Target, an ASCH domain-containing protein from Actinomycetes (possibly a single domain of it): MDPDEIESFWADARVKAGLNASRPYFGPNALDSVTPPAWSFGADAAQADALLRLVLEGVKTATASALWDYEAEGDEVPTPGELSIVLDSAGHPQALLHTTSVRVVPFDEVDEAHAYAEGEGDRTLRYWREVHRRFFTEHASHDRGFADDMPVVLEEFEVLVPRGVHGRERPGVHGREQHGHDTEGNARG

Starting design, a 67-residue minibinder: MINLEKRYVSREAARLYYELAAELLRERDPERYERLRRVFEELFENSPQHRVYRKLMRIVSEYLASQ

Folding the sequences together gives this model.
């Protein structure tokens, strides 16, 4: 992982995402130039690249982490509005993500919609549970083991860079929400 | 599935968050300033930077949201 490469990616990504224009993602404008944390998905190189590919294809629009891992790492749970840089297995930055939703639920209350949004395997809840039970058991930073009711941090996100990556909805499951909910009221009326 | 142990956060970014928050808080909210200073002193030099970064970011964001 090369810090200079990450900084160069961020400098370019800020422009492409329009973050220089007017909106502080962190609050004050003085902080909008701070490089977001950079990280990778998964537990190994193959998983990191496979999950990142799903994100870049618009298939994966959500991710899950164990709350107990955040606690063991001494870290805070993310909140909506945070930015992240995703690295491939070689440590090269490939995507800028914007977290749009965060919720914490027991593992056994994760639902089919979330499993579908994570985009793994056949995108079923059964597959999701099998993979995440293994992951939360084998790669825990905590020492409490796996529990069916362990709290899981569910994040939804959108891809800001590269541009044009859009989440794929399951055909026929949800009606499309239009962006035309603004009443056609431009400021000039 | 996020690899929480291998996150990159620069020390300069973490220090910038601390310095900006300290400047905003020192006279305006001495109690929060002391909490921020303790977080910085206890965690910054003794913890991986990714574990300190979000704590500092959260403190700054809470202050700004309360204006």
């Amino acid at each position: 992982m090369d810090p200079d490469e990450i900084e160069s990616f961020w400098a370019d990504a800020r422009v492409k995402a329009g973050l220089n224009a007017s909106r502080p993602y962190f609050g004050p404008n003085a902080l909008d130039s701070v490089t977001p944390p950079a990280w990778s998905f998964g537990a190994d190189a193959a998983q990191a690249d496979a999950l990142l590919r799903l994100v870049l294809e618009g298939v994966k629009t959500a991710t899950a982490s164990a709350l107990w891992d955040y606690e063991a790492e001494g870290d805070e749970v993310p909140t909506p509005g945070e930015l992240s840089i995703v690295l491939d297995s070689a440590g090269h930055p490939q995507a800028l993500l914007h977290t749009t939703s965060v919720r914490v639920v027991p593992f056994d209350e994760v639902d089919e919609a979330h499993a579908y949004a994570e985009g793994e395997g056949d995108r079923t809840l059964r597959y999701w549970r099998e993979v995440h039970r293994r992951f939360f058991t084998e790669h825990a930073s905590h020492d409490r083991g796996f529990a069916d009711d362990m709290p899981v941090v569910l994040e939804e996100f959108e891809v800001l860079v590269p541009r044009g990556v859009h989440g794929r909805e399951r055909p026929g499951v949800h009606g499309r929400e239009q962006h035309g909910h603004d009443t056609e009221g431009n400021a000039r009326g | 599935m996020i690899n929480l142990e291998k996150r990159y956060v620069s020390r300069e970014a973490a220090r910038l968050y601390y310095e900006l928050a300290a400047e905003l808080l020192r006279e305006r909210d001495p109690e929060r300033y002391e909490r921020l200073r303790r977080v910085f002193e206890e965690l910054f030099e003794n913890s991986p930077q990714h574990r300190v970064y979000r704590k500092l970011m959260r403190i700054v964001s809470e202050y700004l949201a309360s204006q």

The binder's N-terminal loop lay along target residues Ala38 to Gly42, with binder Met1 among target Leu51, Val131, His132 and Phe135. Its first and third helices covered a nonpolar patch at target Leu31, Val34 and Pro37, and the third also faced an acidic stretch from target Glu73 to Glu82. All structures and outcomes described here were computed from predicted models of the interface, not measured. Each candidate was built from, and compared with, the baseline, the best design up to that point.

## Candidate 1

Binder substitutions Leu16 to Val, Arg54 to Tyr and Leu64 to Tyr gave far lower predicted affinity, and the binder could not be reliably placed. Arg54, in the third helix, had formed salt bridges with target Asp75 and Glu82, which neutral tyrosine cannot do. That was a plausible cause, although Leu16 had also grazed target Val34 and Leu64 had rested against target Gly27 and Pro28.

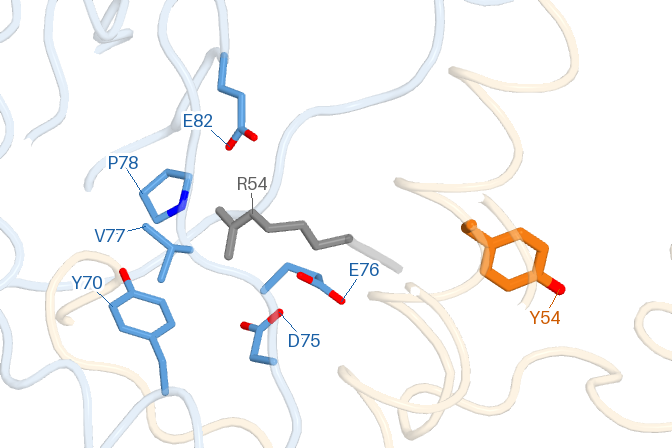
Arg54 to Tyr overlaid on the earlier pose near target Asp75, Glu76 and Glu82, with the old side chain gray, the new one orange and target residues blue. Throughout, dashed lines are the polar contacts of just the one model drawn; the discussion ignores those that don't recur across predictions.

## Candidate 2

Predicted affinity fell sharply with binder Tyr53 to Phe, and no dependable complex emerged. This third-helix tyrosine had lain against target Val34 and Pro37. Phenylalanine keeps the ring and drops only the hydroxyl, so these contacts did not explain the result.

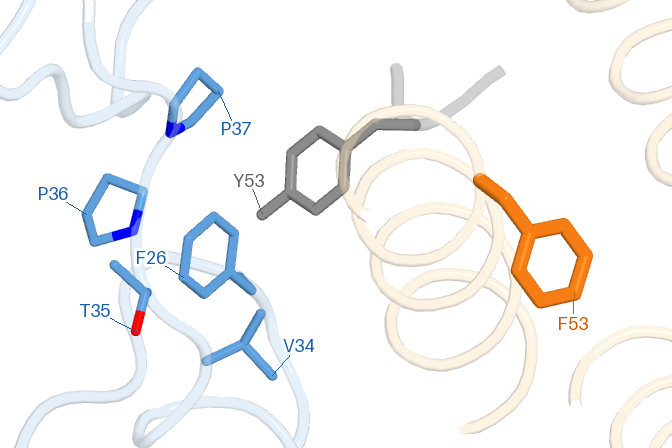
Tyr53 to Phe overlaid on the earlier pose, with target Val34 and Pro37.

## Candidate 3

Binder Val9 to Gln also made predicted affinity much lower, leaving the binding mode uncertain. Val9, in the N-terminal loop, had touched target Pro37. Glutamine is longer and more polar, but no trustworthy model showed what it did there.

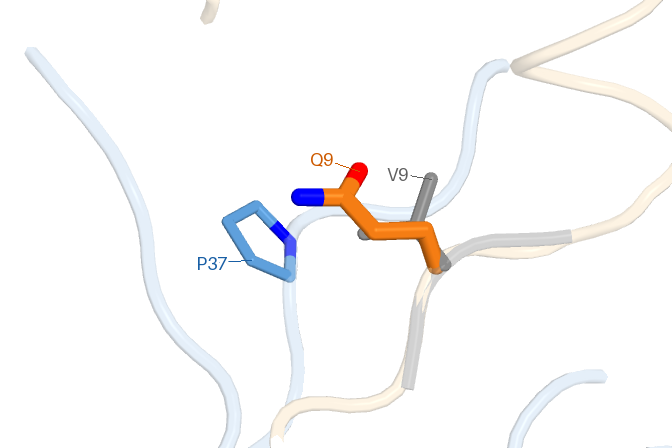
Val9 to Gln beside target Pro37.

## Candidate 4

With binder Tyr17 to Phe, predicted affinity was far lower and the placement unreliable. Tyr17, in the first helix, had covered target Leu31 and Val34. Phenylalanine should suit such nonpolar neighbors, so the contacts left the loss unexplained.

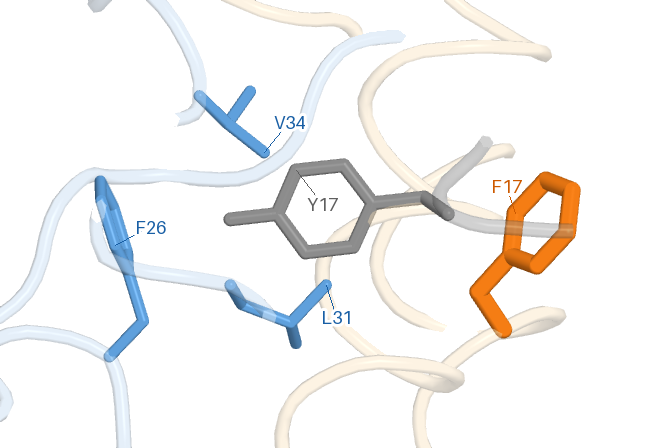
Tyr17 to Phe overlaid on the earlier pose, with target Phe26, Leu31 and Val34.

## Candidate 5

Binder Ser61 to Gln raised predicted affinity and entered the baseline. The third-helix serine had only brushed target Phe26, whereas glutamine just reached target Thr79, and binder Met57 lost its contact with Phe26. A longer polar side chain may have suited this edge of the site, though such faint contacts explained little.

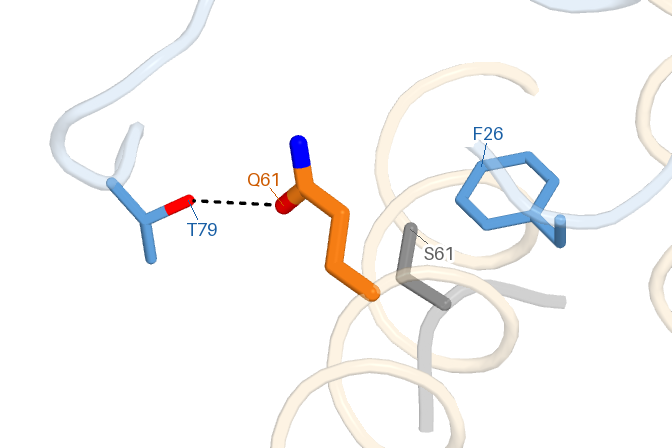
Ser61 to Gln with target Phe26 and Thr79.

## Candidate 6

Combining Leu16 to Ile, Tyr53 to Ile and Lys55 to His in the binder lowered predicted affinity greatly, with no credible docking. The original residues had met target Val34, Pro37 and the Gly74 backbone, respectively. Losing an aromatic ring, losing a positive charge or placing β-branched residues in helices could each have contributed.

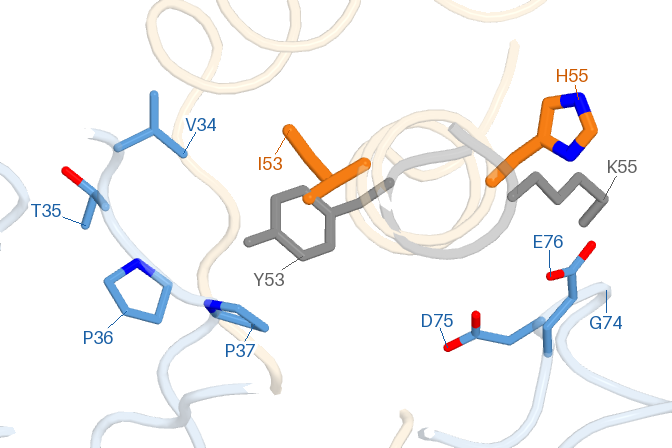
Tyr53 to Ile and Lys55 to His with target Val34, Pro37, Gly74 and Glu76.

## Candidate 7

Binder Leu20 to Tyr, Arg54 to Leu and Gln61 to Trp produced much lower predicted affinity and an unresolved binding mode. Leucine could not replace the salt bridges of Arg54 or its hydrogen bond to the target Glu76 backbone. The larger rings may also have crowded target Ala30 and Thr79, which Leu20 and Gln61 had adjoined.

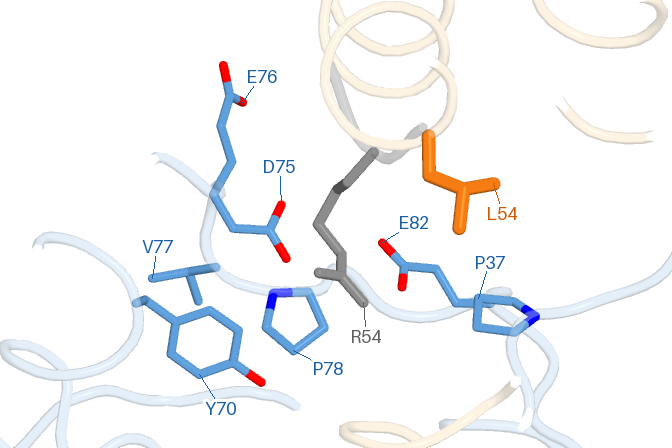
Arg54 to Leu overlaid on the earlier pose, with target Asp75, Glu76 and Glu82.

## Candidate 8

Predicted affinity was far lower after binder Tyr8 to His, Tyr17 to Phe and Leu20 to Asp, and the modelled complex was doubtful. Tyr8 had nestled against target Met1, Pro3, Ile6 and Ala38 and hydrogen-bonded to target Glu7. Smaller histidine may have covered that surface poorly, while aspartate put a charge by the nonpolar patch. Phe17 had already fared badly alone.

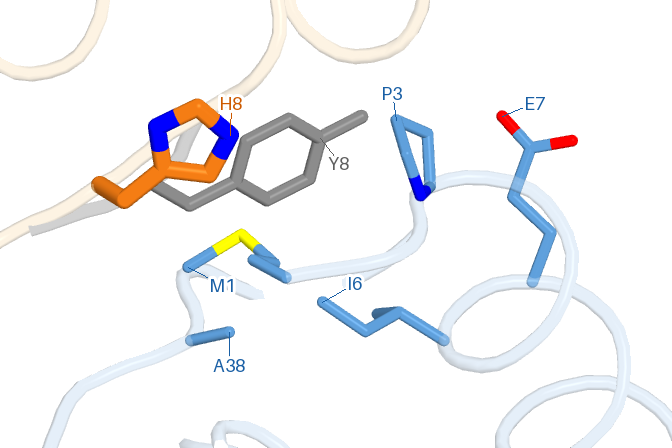
Tyr8 to His with target Met1, Pro3, Ile6, Glu7 and Ala38.

## Candidate 9

The binder loop substitutions Glu5 to Arg, Arg7 to Phe and Tyr8 to Trp caused a large drop in predicted affinity, without a reliable placement. Arg5 might have relieved repulsion from target Glu73. However, Arg7 had lain against target Trp39 and paired with Asp75, a salt bridge unavailable to phenylalanine, and tryptophan may have been too bulky at position 8.

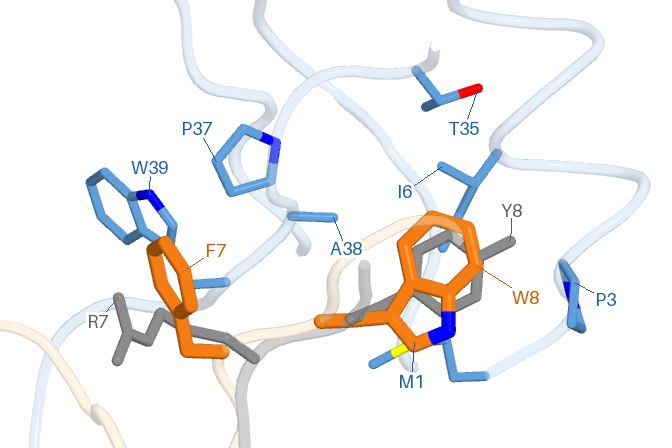
Tyr8 to Trp and Arg7 to Phe with target Pro3, Ile6, Ala38 and Trp39.

## Candidate 10

Binder Glu5 to Ile, Tyr8 to His and Ala13 to Pro likewise left predicted affinity far lower and the complex ill-defined. Isoleucine removed the like charge near target Glu73, but the Tyr8 ring was again replaced. Ala13 had only skimmed target Val34 and Thr35, yet proline there may have distorted the first helix.

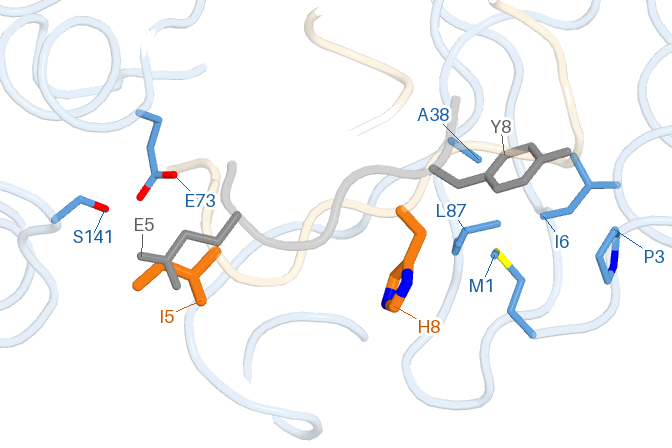
Tyr8 to His and Glu5 to Ile with target Pro3, Ile6, Glu73 and Ser141.

## Candidate 11

Much lower predicted affinity followed binder Arg54 to Lys, Lys55 to Arg and Leu64 to Arg, with no convincing pose. Positions 54 and 55 stayed positive, but lysine lacks the broad guanidinium group with which Arg54 had engaged target Asp75 and Glu82. Leu64 had made no lasting target contact in this baseline.

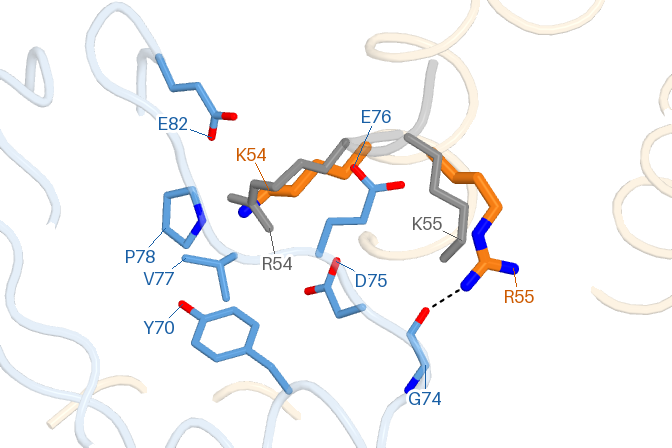
Arg54 to Lys and Lys55 to Arg with target Gly74, Asp75, Glu76 and Glu82.

## Candidate 12

Binder Met1 to Val, Ile2 to Val and Arg54 to Lys cut predicted affinity steeply, and the binder's position became uncertain. Met1 had reached target Leu51, Val131, His132 and Phe135, and Ile2 had rested on target Trp39 and Thr63. Shorter valines probably filled these spaces less well, but their effect could not be separated from that of Lys54.

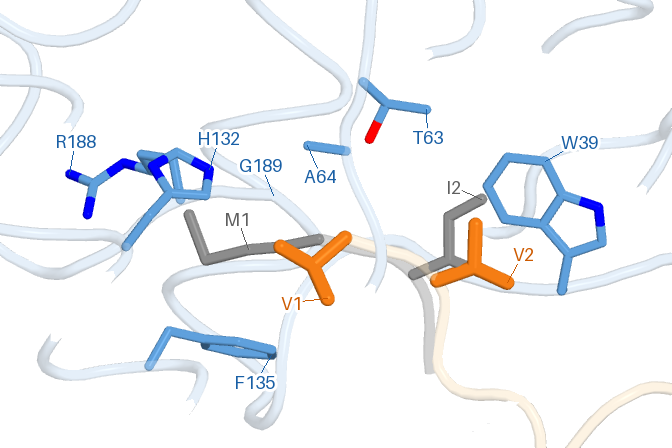
Met1 to Val and Ile2 to Val with target Trp39, Thr63, His132 and Phe135.

## Candidate 13

With binder Arg54 to Lys, Lys55 to Arg and Leu64 to Glu, predicted affinity was lower. Lys54 kept the salt bridge to target Glu82 but lost Asp75 and the Glu76 backbone hydrogen bond. Arg55 gave up the bond to the target Gly74 backbone and only grazed Glu76. Glu64 gained a salt bridge with target Arg23. The steeper fall in candidate 11, which differed only in having Arg64, may therefore have reflected repulsion from Arg23.

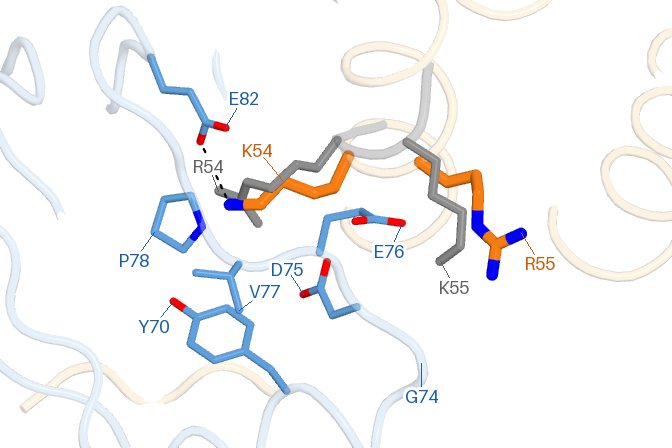
Arg54 to Lys and Lys55 to Arg with target Gly74, Asp75, Glu76 and Glu82.

## Candidate 14

Binder Val9 to Gln, Leu16 to Glu and Tyr63 to Phe gave higher predicted affinity, and all three were carried forward. Gln9 retained the contact with target Pro37 and added a hydrogen bond to the Thr35 backbone. Glu16 touched target Val34 as leucine had, position 63 still made no persistent contact, and binder Glu23 now met target Phe26. The new bond may have helped, but Gln9 alone had lowered predicted affinity in the starting design, so its value apparently depended on the surrounding sequence.

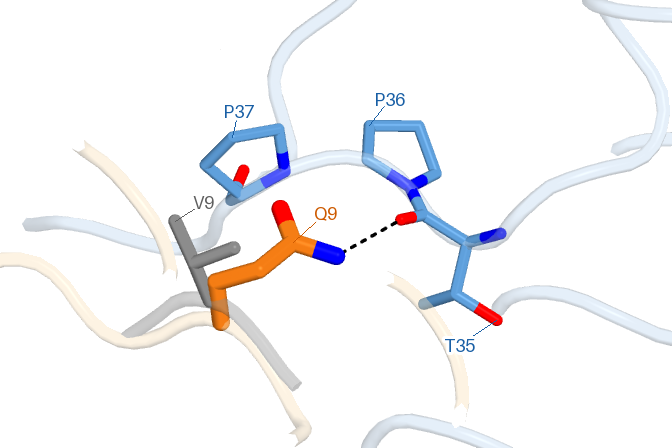
Val9 to Gln with target Thr35, Pro36 and Pro37.

## Candidate 15

Binder Tyr53 to Phe, made on this later baseline, increased predicted affinity and was kept. Tyrosine had touched target Pro37, while phenylalanine reached Val34 as well. Elsewhere, binder Leu20 shifted from target Phe26 to Ala30, and binder Tyr8 and Gln9 lost side-chain packing with target Ala38 and Pro37, respectively. The nonpolar ring may have seated better here, but the opposite result in candidate 2 showed that this was no general preference.

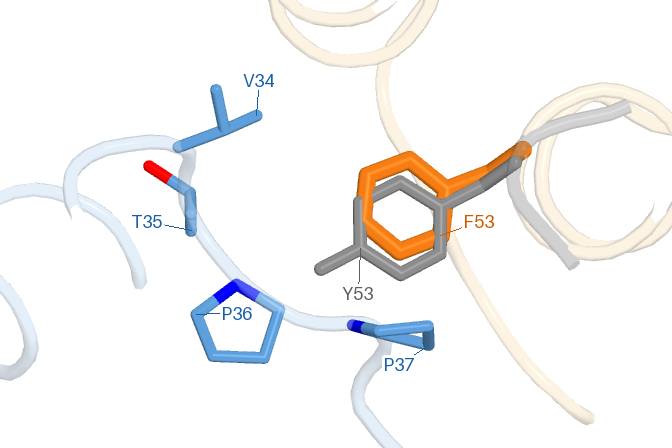
Tyr53 to Phe with target Val34, Thr35, Pro36 and Pro37.

## Candidate 16

Predicted affinity was essentially unchanged by binder Glu23 to Ala, which was not retained. Neither side chain at this first-helix position held a consistent target contact in these models. A new salt bridge between binder Arg51 and target Asp75 brought no evident benefit.

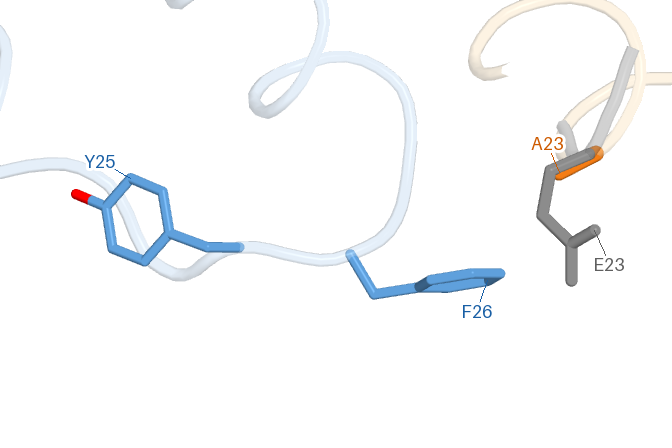
Glu23 to Ala with target Tyr25 and Phe26.

## Candidate 17

Binder Glu5 to Lys, Lys6 to Glu and His50 to Tyr yielded higher predicted affinity and formed the next baseline. Glu5 had hydrogen-bonded to target Ser141 but sat close to the like-charged Glu73, whereas Lys5 leaned on Ser141 without that repulsion. Glu6 remained marginal at target Ala38, Tyr50 lightly touched target Glu73 and Asp75, and binder Arg54 lost contact with target Pro78. Relief of repulsion was a plausible reason, though no substitution was isolated.

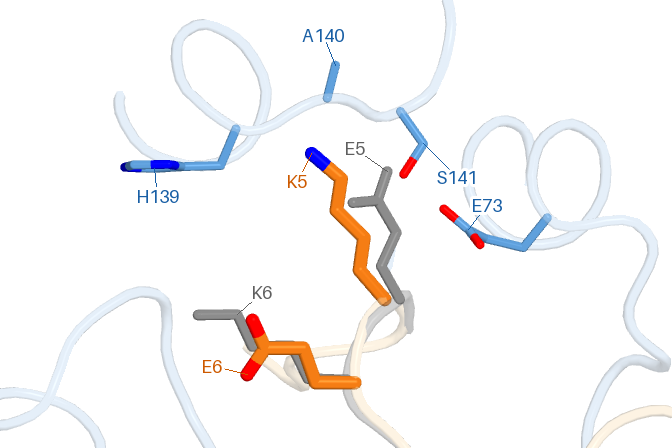
Glu5 to Lys and Lys6 to Glu with target Glu73, His139, Ala140 and Ser141.

## Candidate 18

Binder Lys5 to Gln left predicted affinity about level, so the baseline kept lysine. Gln5 hydrogen-bonded to target Ser141, and binder Tyr50 gained a hydrogen bond to target Glu73. The tie suggested that position 5 did not need a positive charge.

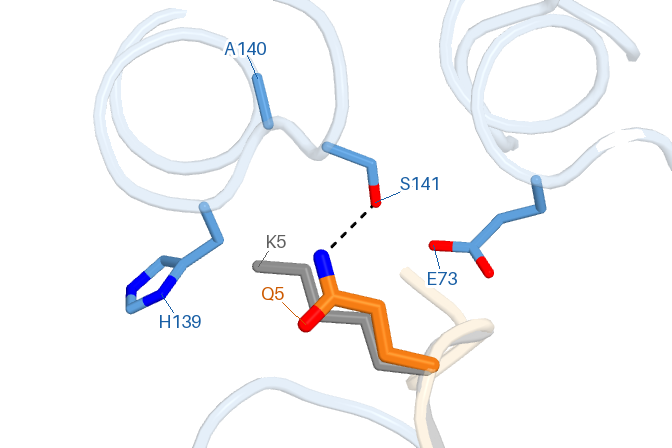
Lys5 to Gln with target Glu73, His139, Ala140 and Ser141.

## Final design and the target's preferences

The best design overall was candidate 17: MINLKERYQSREAAREYYELAAELLRERDPERYERLRRVFEELFENSPQYRVFRKLMRIVQEFLASQ

It carried Lys5, Glu6, Gln9, Glu16, Tyr50, Phe53, Gln61 and Phe63. Its predicted affinity was far higher than that of the starting design, and its interface was modelled with confidence.

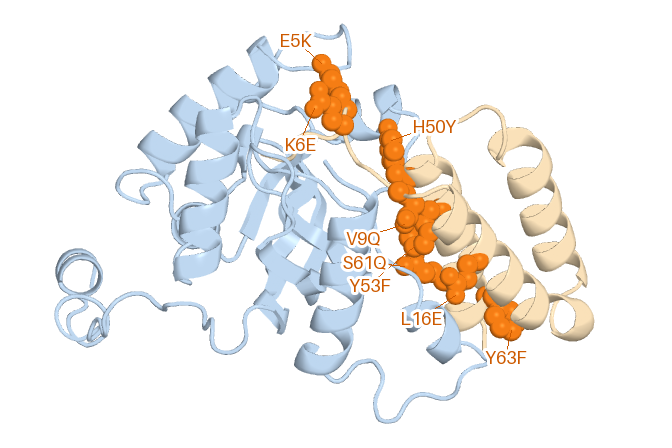
The whole final complex, with the target pale blue, the binder pale orange and side chains that differ from the start as orange spheres.

The predictions favored an N-terminal loop hydrogen-bonded along the target backbone, with a long nonpolar Met1 near target Phe135, Ile2 and Arg7 against target Trp39, and Tyr8 against target Pro3 and Ile6. On the patch around target Leu31, Val34 and Pro37, they favored binder Tyr17, Leu20 and an aromatic ring at 53. Opposite the acidic stretch they favored positive side chains, notably Arg54 spanning target Asp75 and Glu82, supported by Lys55 and Arg58. Many of these preferences were inferred from grouped substitutions or retained contacts.

At the margins, the models favored glutamine at binder position 61, which hydrogen-bonded to target Thr79 in the final complex, and lysine or glutamine at 5. They argued against replacing Arg54, Tyr8 or Tyr17, against arginine at 64 near target Arg23, and probably against a negative charge near target Glu73. Gln9 and Phe53 were favored only in later designs, so such substitutions were best judged in the sequence that would carry them.